Side-chain replacements in a minibinder against a GIY-YIG nuclease family protein

The site on this target, a GIY-YIG nuclease family protein from Bacteroidota, mixes hydrophobic side chains with charges and exposed backbone. A binder has to cover the greasy surface without depriving the polar groups of partners. All structures and binding effects here are model predictions, and experiments might show otherwise.

Target sequence: MKQEFVVYILYSVKNKKTYVGITNNLIERFKSHNERGHGWTQKYRPWIVVWVEFFQDKEKARKKERYFKSGSGHYAKIKIIHDFLQTSGSYSSDS

Starting 65-residue binder: MSRAELIERLANIDFDDFDDFFAVLRAYFPGLTREERTAILRETMAELNRRYLREYRRRERRRRQ

Predicted structure:
Amino acid sequence: MKQEFVVYILYSVKNKKTYVGITNNLIERFKSHNERGHGWTQKYRPWIVVWVEFFQDKEKARKKERYFKSGSGHYAKIKIIHDFLQTSGSYSSDS
Amino acid sequence: MSRAELIERLANIDFDDFDDFFAVLRAYFPGLTREERTAILRETMAELNRRYLREYRRRERRRRQ
């Protein structure tokens, strides 16, 4: 049975920071970033998930993670965040 | 069980490194397709987003009072 690998992007609403990760347990990881972790992401809480993409091939997932962490992936993340905030008005209704 | 009730329950589950979301769905709802499982995960993440933002906004209201 193939494991699911999830590439995800978090957005810090308070500080406008992003985090890109890969995991096989997104809910645990997301709750850890918002509740339990003590790394640099701790000071930028709360985090929201603005992108998820599923893979059954770990190397394809790692390639996508590397893309989002690259310079050319930077503009893709900005567009994702912008589109997410506009489409999901329930998160930030500053209109 | 309704979809909304399912999402609520899944958002409440404490997963660990060895218990993943899809394993839980396969065990409790073995008839779901992969597409259905990924959609349920996306909806669960949206519910968690709403919970964290609600908590943040409540704290911001208290700070302004």
């Amino acid at each position: 049975m193939k494991q699911e690998f999830v590439v995800y992007i978090l957005y810090s609403v308070k500080n406008k920071k992003t985090y890109v990760g890969i995991t096989n347990n997104l809910i645990e990881r997301f709750k850890s970033h918002n509740e339990r972790g003590h790394g640099w992401t701790q000071k930028y809480r709360p985090w929201i998930v603005v992108w998820v993409e599923f893979f059954q091939d770990k190397e394809k997932a790692r390639k996508k993670e590397r893309y989002f962490k690259s310079g050319s992936g930077h503009y893709a993340k900005i567009k994702i965040i912008h589109d997410f905030l506009q489409t999901s008005g329930s998160y930030s209704s500053d209109s | 069980m309704s979809r909304a009730e399912l999402i609520e329950r899944l958002a409440n589950i404490d997963f660990d490194d060895f218990d993943d979301f899809f394993a839980v769905l396969r065990a409790y709802f073995p008839g779901l397709t992969r597409e259905e499982r990924t959609a349920i995960l996306r909806e669960t993440m949206a519910e968690l987003n709403r919970r964290y933002l609600r908590e943040y906004r409540r704290r911001e209201r208290r700070r302004r009072q």

Each variant is made from the running best, initially the starting design. Replacements are always in the binder.

1. Met45 to Phe, Asn49 to Ile and Leu53 to Val alter helix 3. Met45 lies on target Leu26, Ile27, Phe30 and Val49, Asn49 hydrogen-bonds to target Tyr91 and the Val49 backbone, and Leu53 touches target Val13, Ile48 and Tyr91. This variant is predicted to be a far weaker binder. No reliable pose emerges, so crowding at 45 and lost hydrogen bonding at 49 are only possible causes.

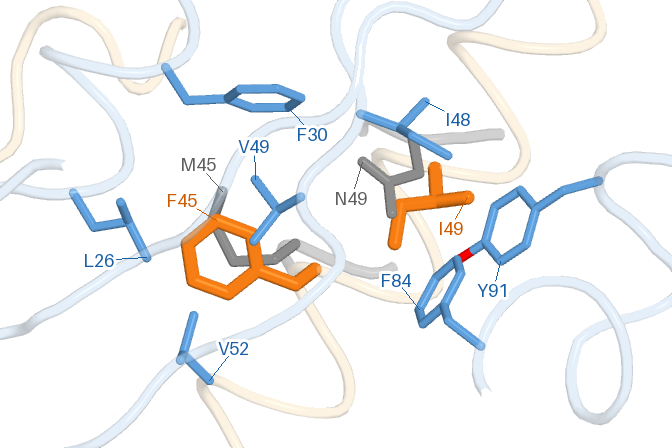
Asn49 to Ile and Met45 to Phe on the earlier pose near target Phe30, Val49 and Tyr91, with old side chains gray, new ones orange and target residues blue. Only one of the repeated predictions is pictured each time, with dashes for its possible hydrogen bonds; the description keeps to bonds found in a majority of the models.

2. Asn12 to Ala, Arg26 to Met and Asn49 to Lys change residues that respectively graze target Lys31, touch target Met1 and bond to target Val49 and Tyr91. The result is a large predicted affinity loss. The binder cannot be placed with confidence; lysine may fit poorly where the short amide sat.

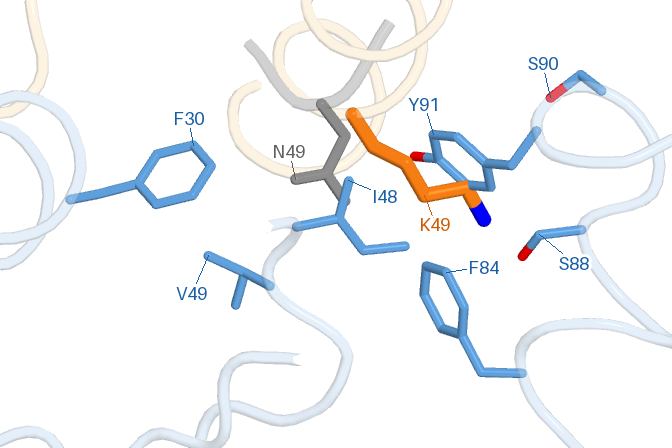
Asn49 to Lys, overlaid on the earlier pose near target Ile48, Val49 and Tyr91.

3. Ile13 to Glu and Phe15 to Arg accompany Asn49 to Asp. The Ile13 backbone bonds to target Lys31, Phe15 covers target Ile27, and Asn49 meets target Ile48, Val49 and Tyr91. The computed verdict is detrimental. Glu13 keeps the backbone bond, but Arg15 leaves target Ile27 and Asp49 loses target Tyr91. Either loss could contribute.

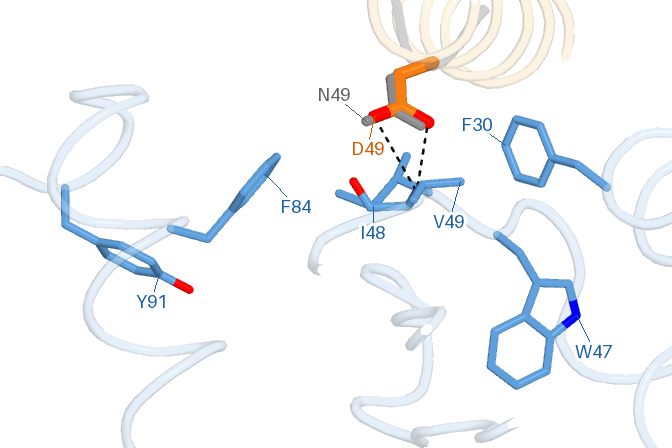
Asn49 to Asp beside target Ile48, Val49 and Tyr91.

4. Ala11 to Ile, Phe22 to Leu and Arg42 to Ala span the three helices. The Ala11 backbone bonds to target Lys31, Phe22 touches target Glu4 and Phe54, and Arg42 meets target Val52 and Phe54. Modelling suggests that the binder loses affinity. Leu22 retains only target Glu4 and Ala42 has no steady partner, so thinner coverage of target Phe54 is a plausible cause.

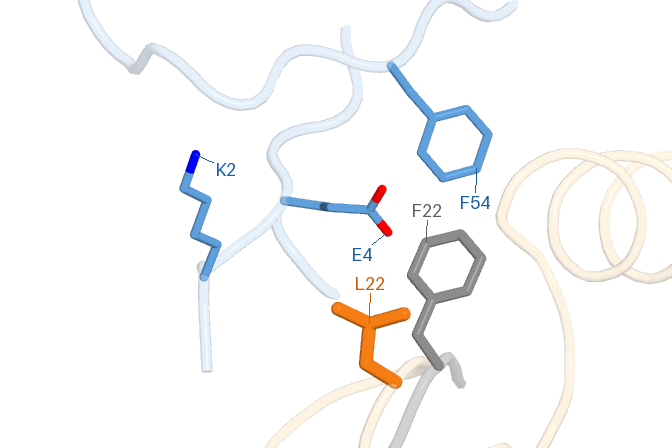
Phe22 to Leu beside target Glu4 and Phe54.

5. Phe15 to Tyr, Phe18 to Glu and Thr38 to Ile come together. Phe15 rests on target Ile27 and Thr38 on target Phe54, while Phe18 has no steady contact. The variant is predicted to bind more strongly and becomes the running best. These positions keep the same partners, and binder Arg42 lets go of target Val52. Isoleucine may suit the aromatic ring better than polar threonine does, but the contacts do not settle the cause.

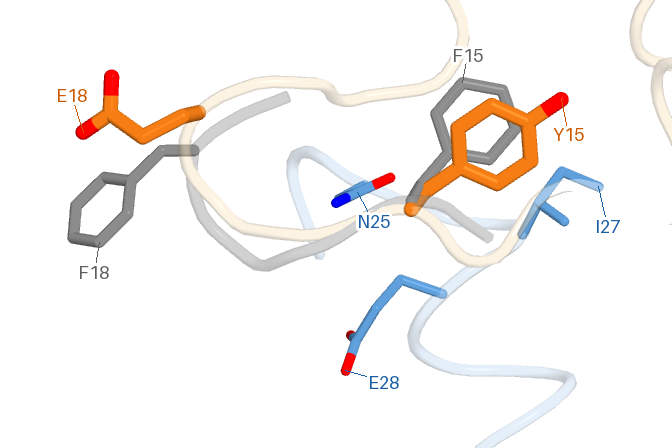
Phe15 to Tyr and Phe18 to Glu near target Asn25, Ile27 and Glu28.

6. Asp16 to Arg and Asp19 to Asn join Leu41 to Phe. The Asp16 backbone bonds to target Asn25, Asp19 has no steady partner, and Leu41 touches target Ile27 and Phe54. A predicted affinity gain makes this the running best. Phe41 additionally reaches target Leu26 and Val52, Asn19 bonds to the target Lys2 backbone, and binder Glu18 now meets target Val6 and Asn24. Fuller hydrophobic packing and less negative charge near target glutamates may both help.

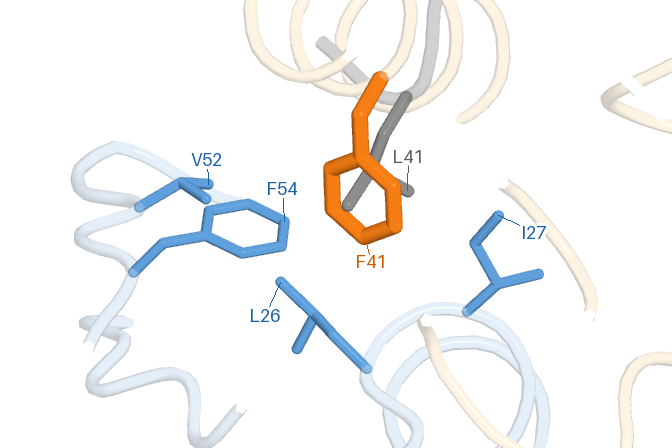
Leu41 to Phe among target Leu26, Ile27, Val52 and Phe54.

7. Glu18 to Ala comes with Arg51 to Gln and Arg57 to Leu. Glu18 lies against target Val6, Asn24, Asn25 and Phe54 and bonds to the target backbone at Asn24 and Leu26; neither arginine has a steady contact. The change is computed to be inconsequential, and the running best stays. Ala18 touches target Glu4 and keeps the backbone-to-backbone bond with Asn24, suggesting that the glutamate side chain is dispensable.

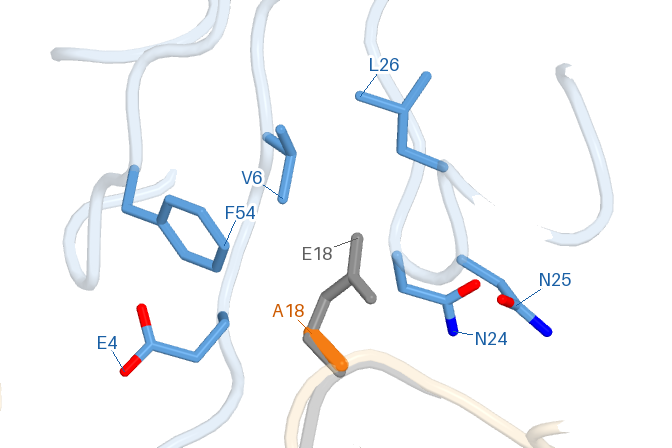
Glu18 to Ala near target Glu4, Val6, Asn24 and Leu26.

8. Asp17 to Asn, Glu18 to Asp and Arg50 to Leu replace two neighbours of target Asn24 and an arginine with no steady partner. In the model, the binder loses affinity. Leu50 reaches target Tyr91, but positions 17 and 18 disengage, and the salt bridge from binder Asp14 to target Lys31 disappears. A loosened loop probably outweighs the new contact.

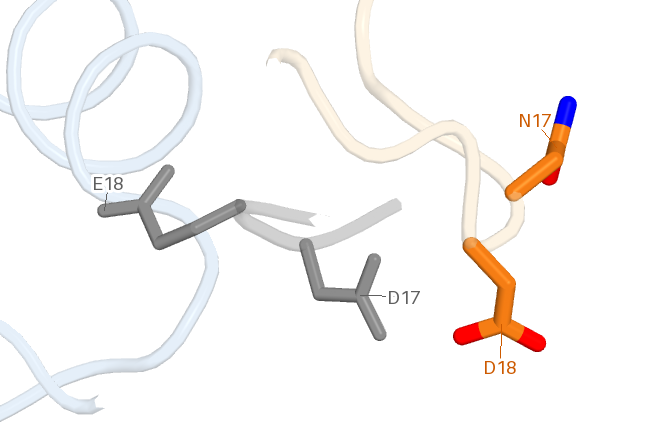
Glu18 to Asp and Asp17 to Asn, with the old binder overlaid on the new pose.

9. Tyr15 to Phe, Glu18 to Phe and Ile38 to Val affect contacts centred on target Ile27, Asn24 and Phe54, respectively. The variant is expected to be a weaker binder. Phe15 and Val38 keep their partners, and Phe18 packs broadly but cannot bond to the target Leu26 backbone. Ala18 lacks that bond too without apparent cost, so the contacts give no clear explanation.

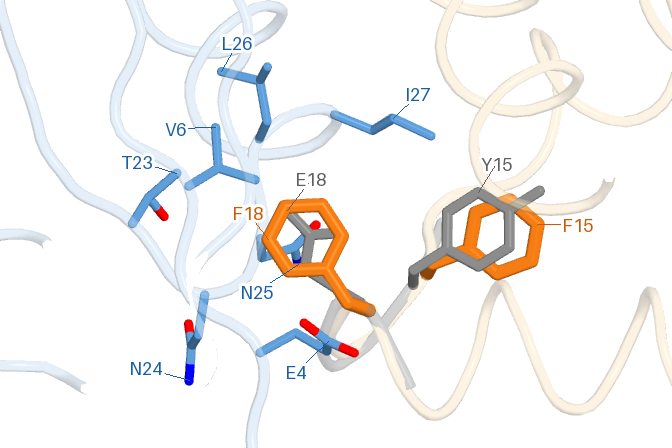
Glu18 to Phe and Tyr15 to Phe near target Val6, Asn24, Asn25 and Ile27.

10. Phe22 to Glu, Arg50 to Gln and Leu53 to Ala are combined. Phe22 rests on target Glu4 and Phe54, Leu53 rests on target Val13 and Ile48, and Arg50 is unengaged. A large predicted affinity loss follows. Gln50 and Ala53 both meet target Tyr91, but Glu22 has no lasting contact. Lost hydrophobic cover and repulsion from target Glu4 are likely contributors.

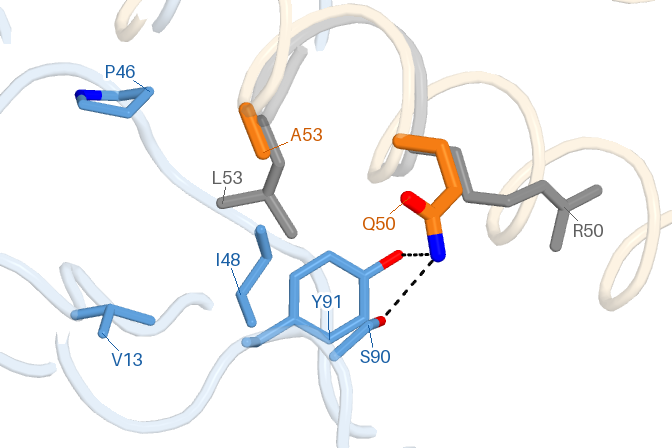
Arg50 to Gln and Leu53 to Ala near target Val13, Ile48 and Tyr91.

11. Tyr15 to Trp, Arg26 to Tyr and Tyr56 to Trp introduce new rings. Tyr15 meets target Asn25 and Ile27, Arg26 brushes target Met1, and Tyr56 lies on target Lys14 and Pro46. The computed verdict is strongly detrimental. Trp15 loses the backbone bond to target Asn25, Tyr26 finds no steady partner, and Trp56 trades target Lys14 for Val13. The added bulk may shift the binder.

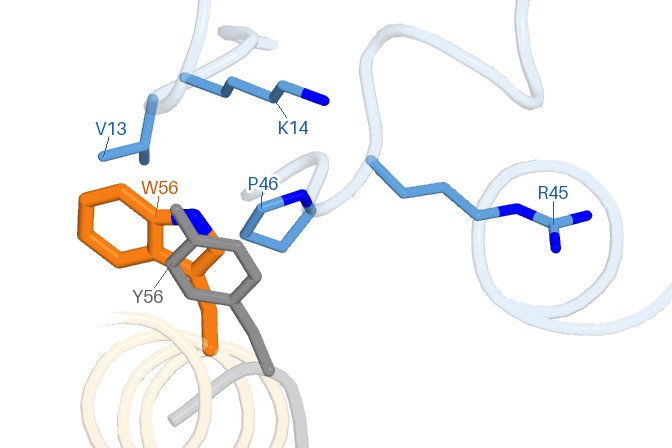
Tyr56 to Trp beside target Val13, Lys14 and Pro46.

12. Asp17 to Pro, Ile38 to Ser and Phe41 to Trp change residues touching target Asn24, Phe54 and the patch around Val52, respectively. Modelling suggests a steep drop in affinity. Trp41 keeps the same partners, Ser38 leaves target Phe54, and Pro17 meets target Glu28. Serine may be too small and polar here, and proline may distort the loop.

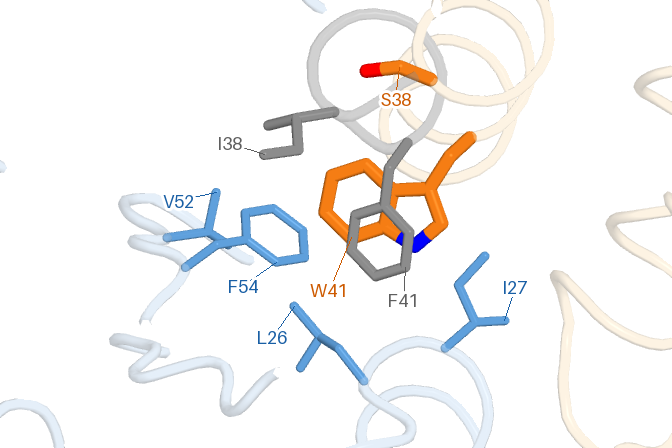
Phe41 to Trp and Ile38 to Ser near target Leu26, Ile27, Val52 and Phe54.

13. Phe21 to Met, Phe22 to Tyr and Tyr56 to Thr replace rings lying on target Ile27, on Glu4 and Phe54, and on Lys14 and Pro46. This variant is predicted to bind far more weakly. Met21 and Tyr22 keep their partners, Thr56 loses target Lys14, and binder Arg16 leaves target Asn25 and approaches target Arg36. A displaced loop and charge repulsion may contribute.

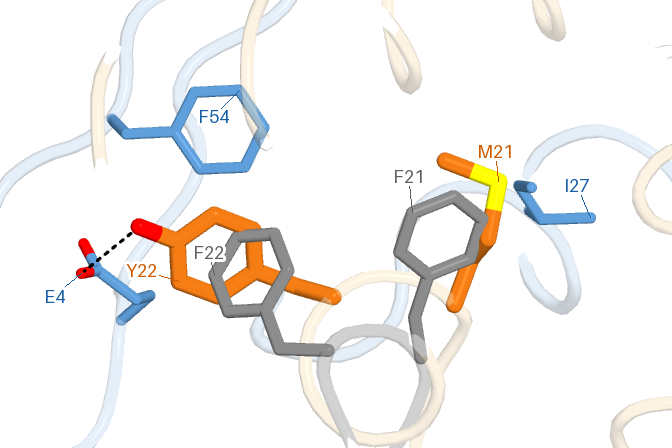
Phe22 to Tyr and Phe21 to Met near target Glu4, Ile27 and Phe54.

14. Asp17 to Asn, Glu18 to Trp and Arg57 to Tyr change the pair beside target Asn24 and an unengaged arginine. Predicted affinity falls sharply. Positions 17 and 18 lose their contacts, and Tyr57 only skims target Val13. Tryptophan may be too large, although variant 8 shares Asn17 and detaches similarly.

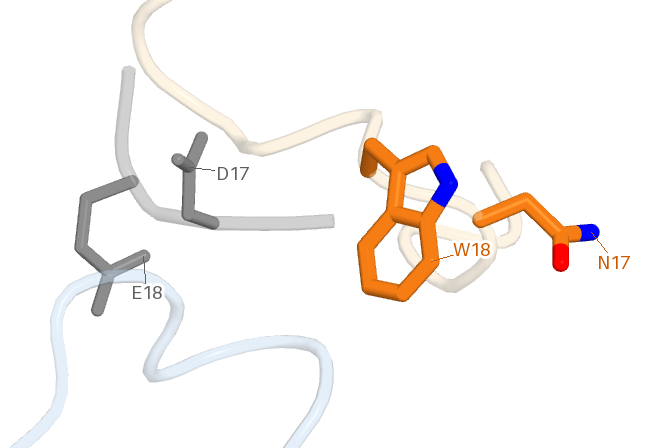
Glu18 to Trp and Asp17 to Asn, with the old binder overlaid on the new pose.

15. Leu48 to Glu and Asn49 to Phe accompany Arg57 to Thr. Leu48 covers target Ile27, Phe30 and Lys31, Asn49 meets target Ile48 and the Val49 backbone, and Arg57 has no steady partner. The combination is computed to be highly detrimental, and no dependable pose results. Burying a carboxylate and removing a hydrogen-bonding amide could each be costly.

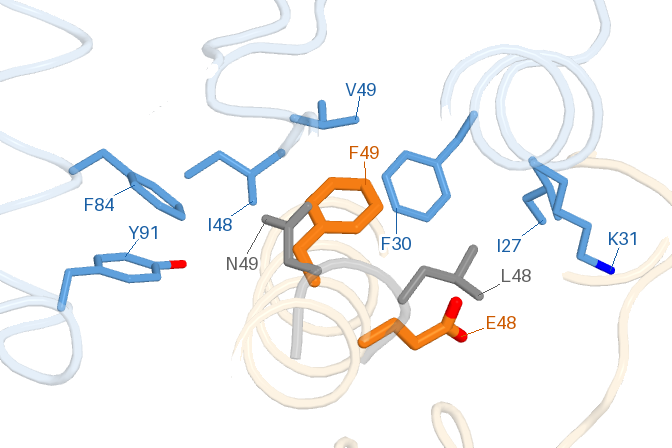
Asn49 to Phe and Leu48 to Glu, overlaid on the earlier pose near target Ile27, Phe30 and Val49.

16. Ala11 to Lys and Arg16 to Tyr join Phe41 to Tyr. The first two positions bond through their backbones to target Lys31 and Asn25, while Phe41 touches target Leu26, Ile27, Val52 and Phe54. Modelling suggests that the binder loses much affinity. Both backbone bonds persist, but Tyr41 loses target Leu26 and Val52, perhaps because its hydroxyl is ill suited to that nonpolar patch.

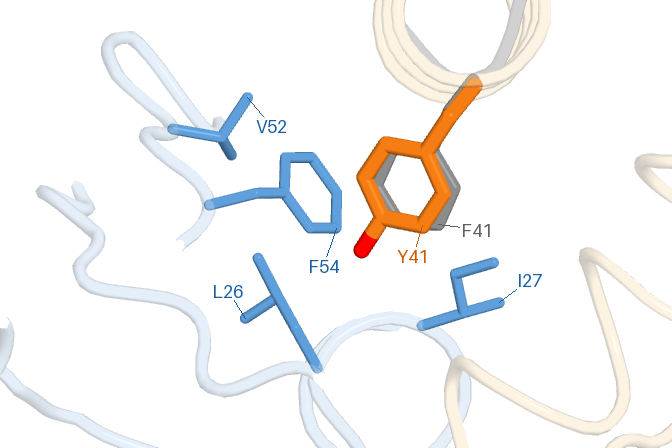
Phe41 to Tyr among target Leu26, Ile27, Val52 and Phe54.

The best design overall is variant 6, which has a confidently modelled interface and is predicted to bind better than the start. It carries Phe15 to Tyr, Asp16 to Arg, Phe18 to Glu, Asp19 to Asn, Thr38 to Ile and Leu41 to Phe.

Final sequence: MSRAELIERLANIDYRDENDFFAVLRAYFPGLTREERIAIFRETMAELNRRYLREYRRRERRRRQ

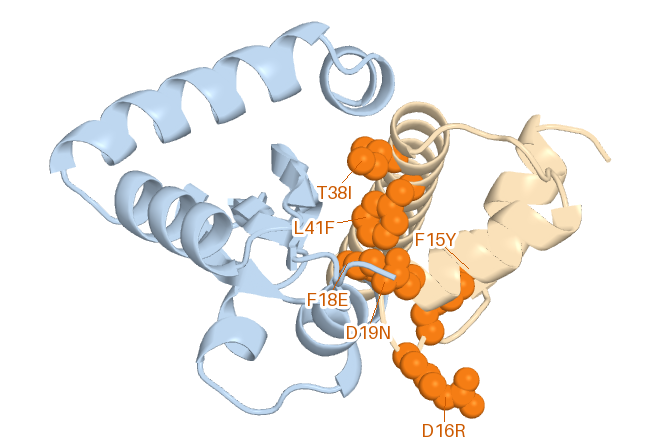
The whole final complex, with the target pale blue, the binder pale orange and side chains that differ from the start as orange spheres.

Because replacements come in groups, individual preferences are inferences. The predictions favor hydrophobic cover over target Leu26, Ile27, Phe30, Val52 and Phe54, supplied by binder Phe21, Phe22, Ile38, Phe41, Met45 and Leu48, with Tyr or Phe at 15. Further along helix 3, they favor Asn49 against the target Val49 backbone, followed by the packing of binder Leu53 and Tyr56. They also favor a binder backbone that bonds to target Asn24, Asn25 and Lys31, with either Glu or Ala at 18. The changes they argue against are charges at 15, 22 or 48, hydroxyls at 38 or 41, tryptophan at the positions tried, and replacement of Asn49.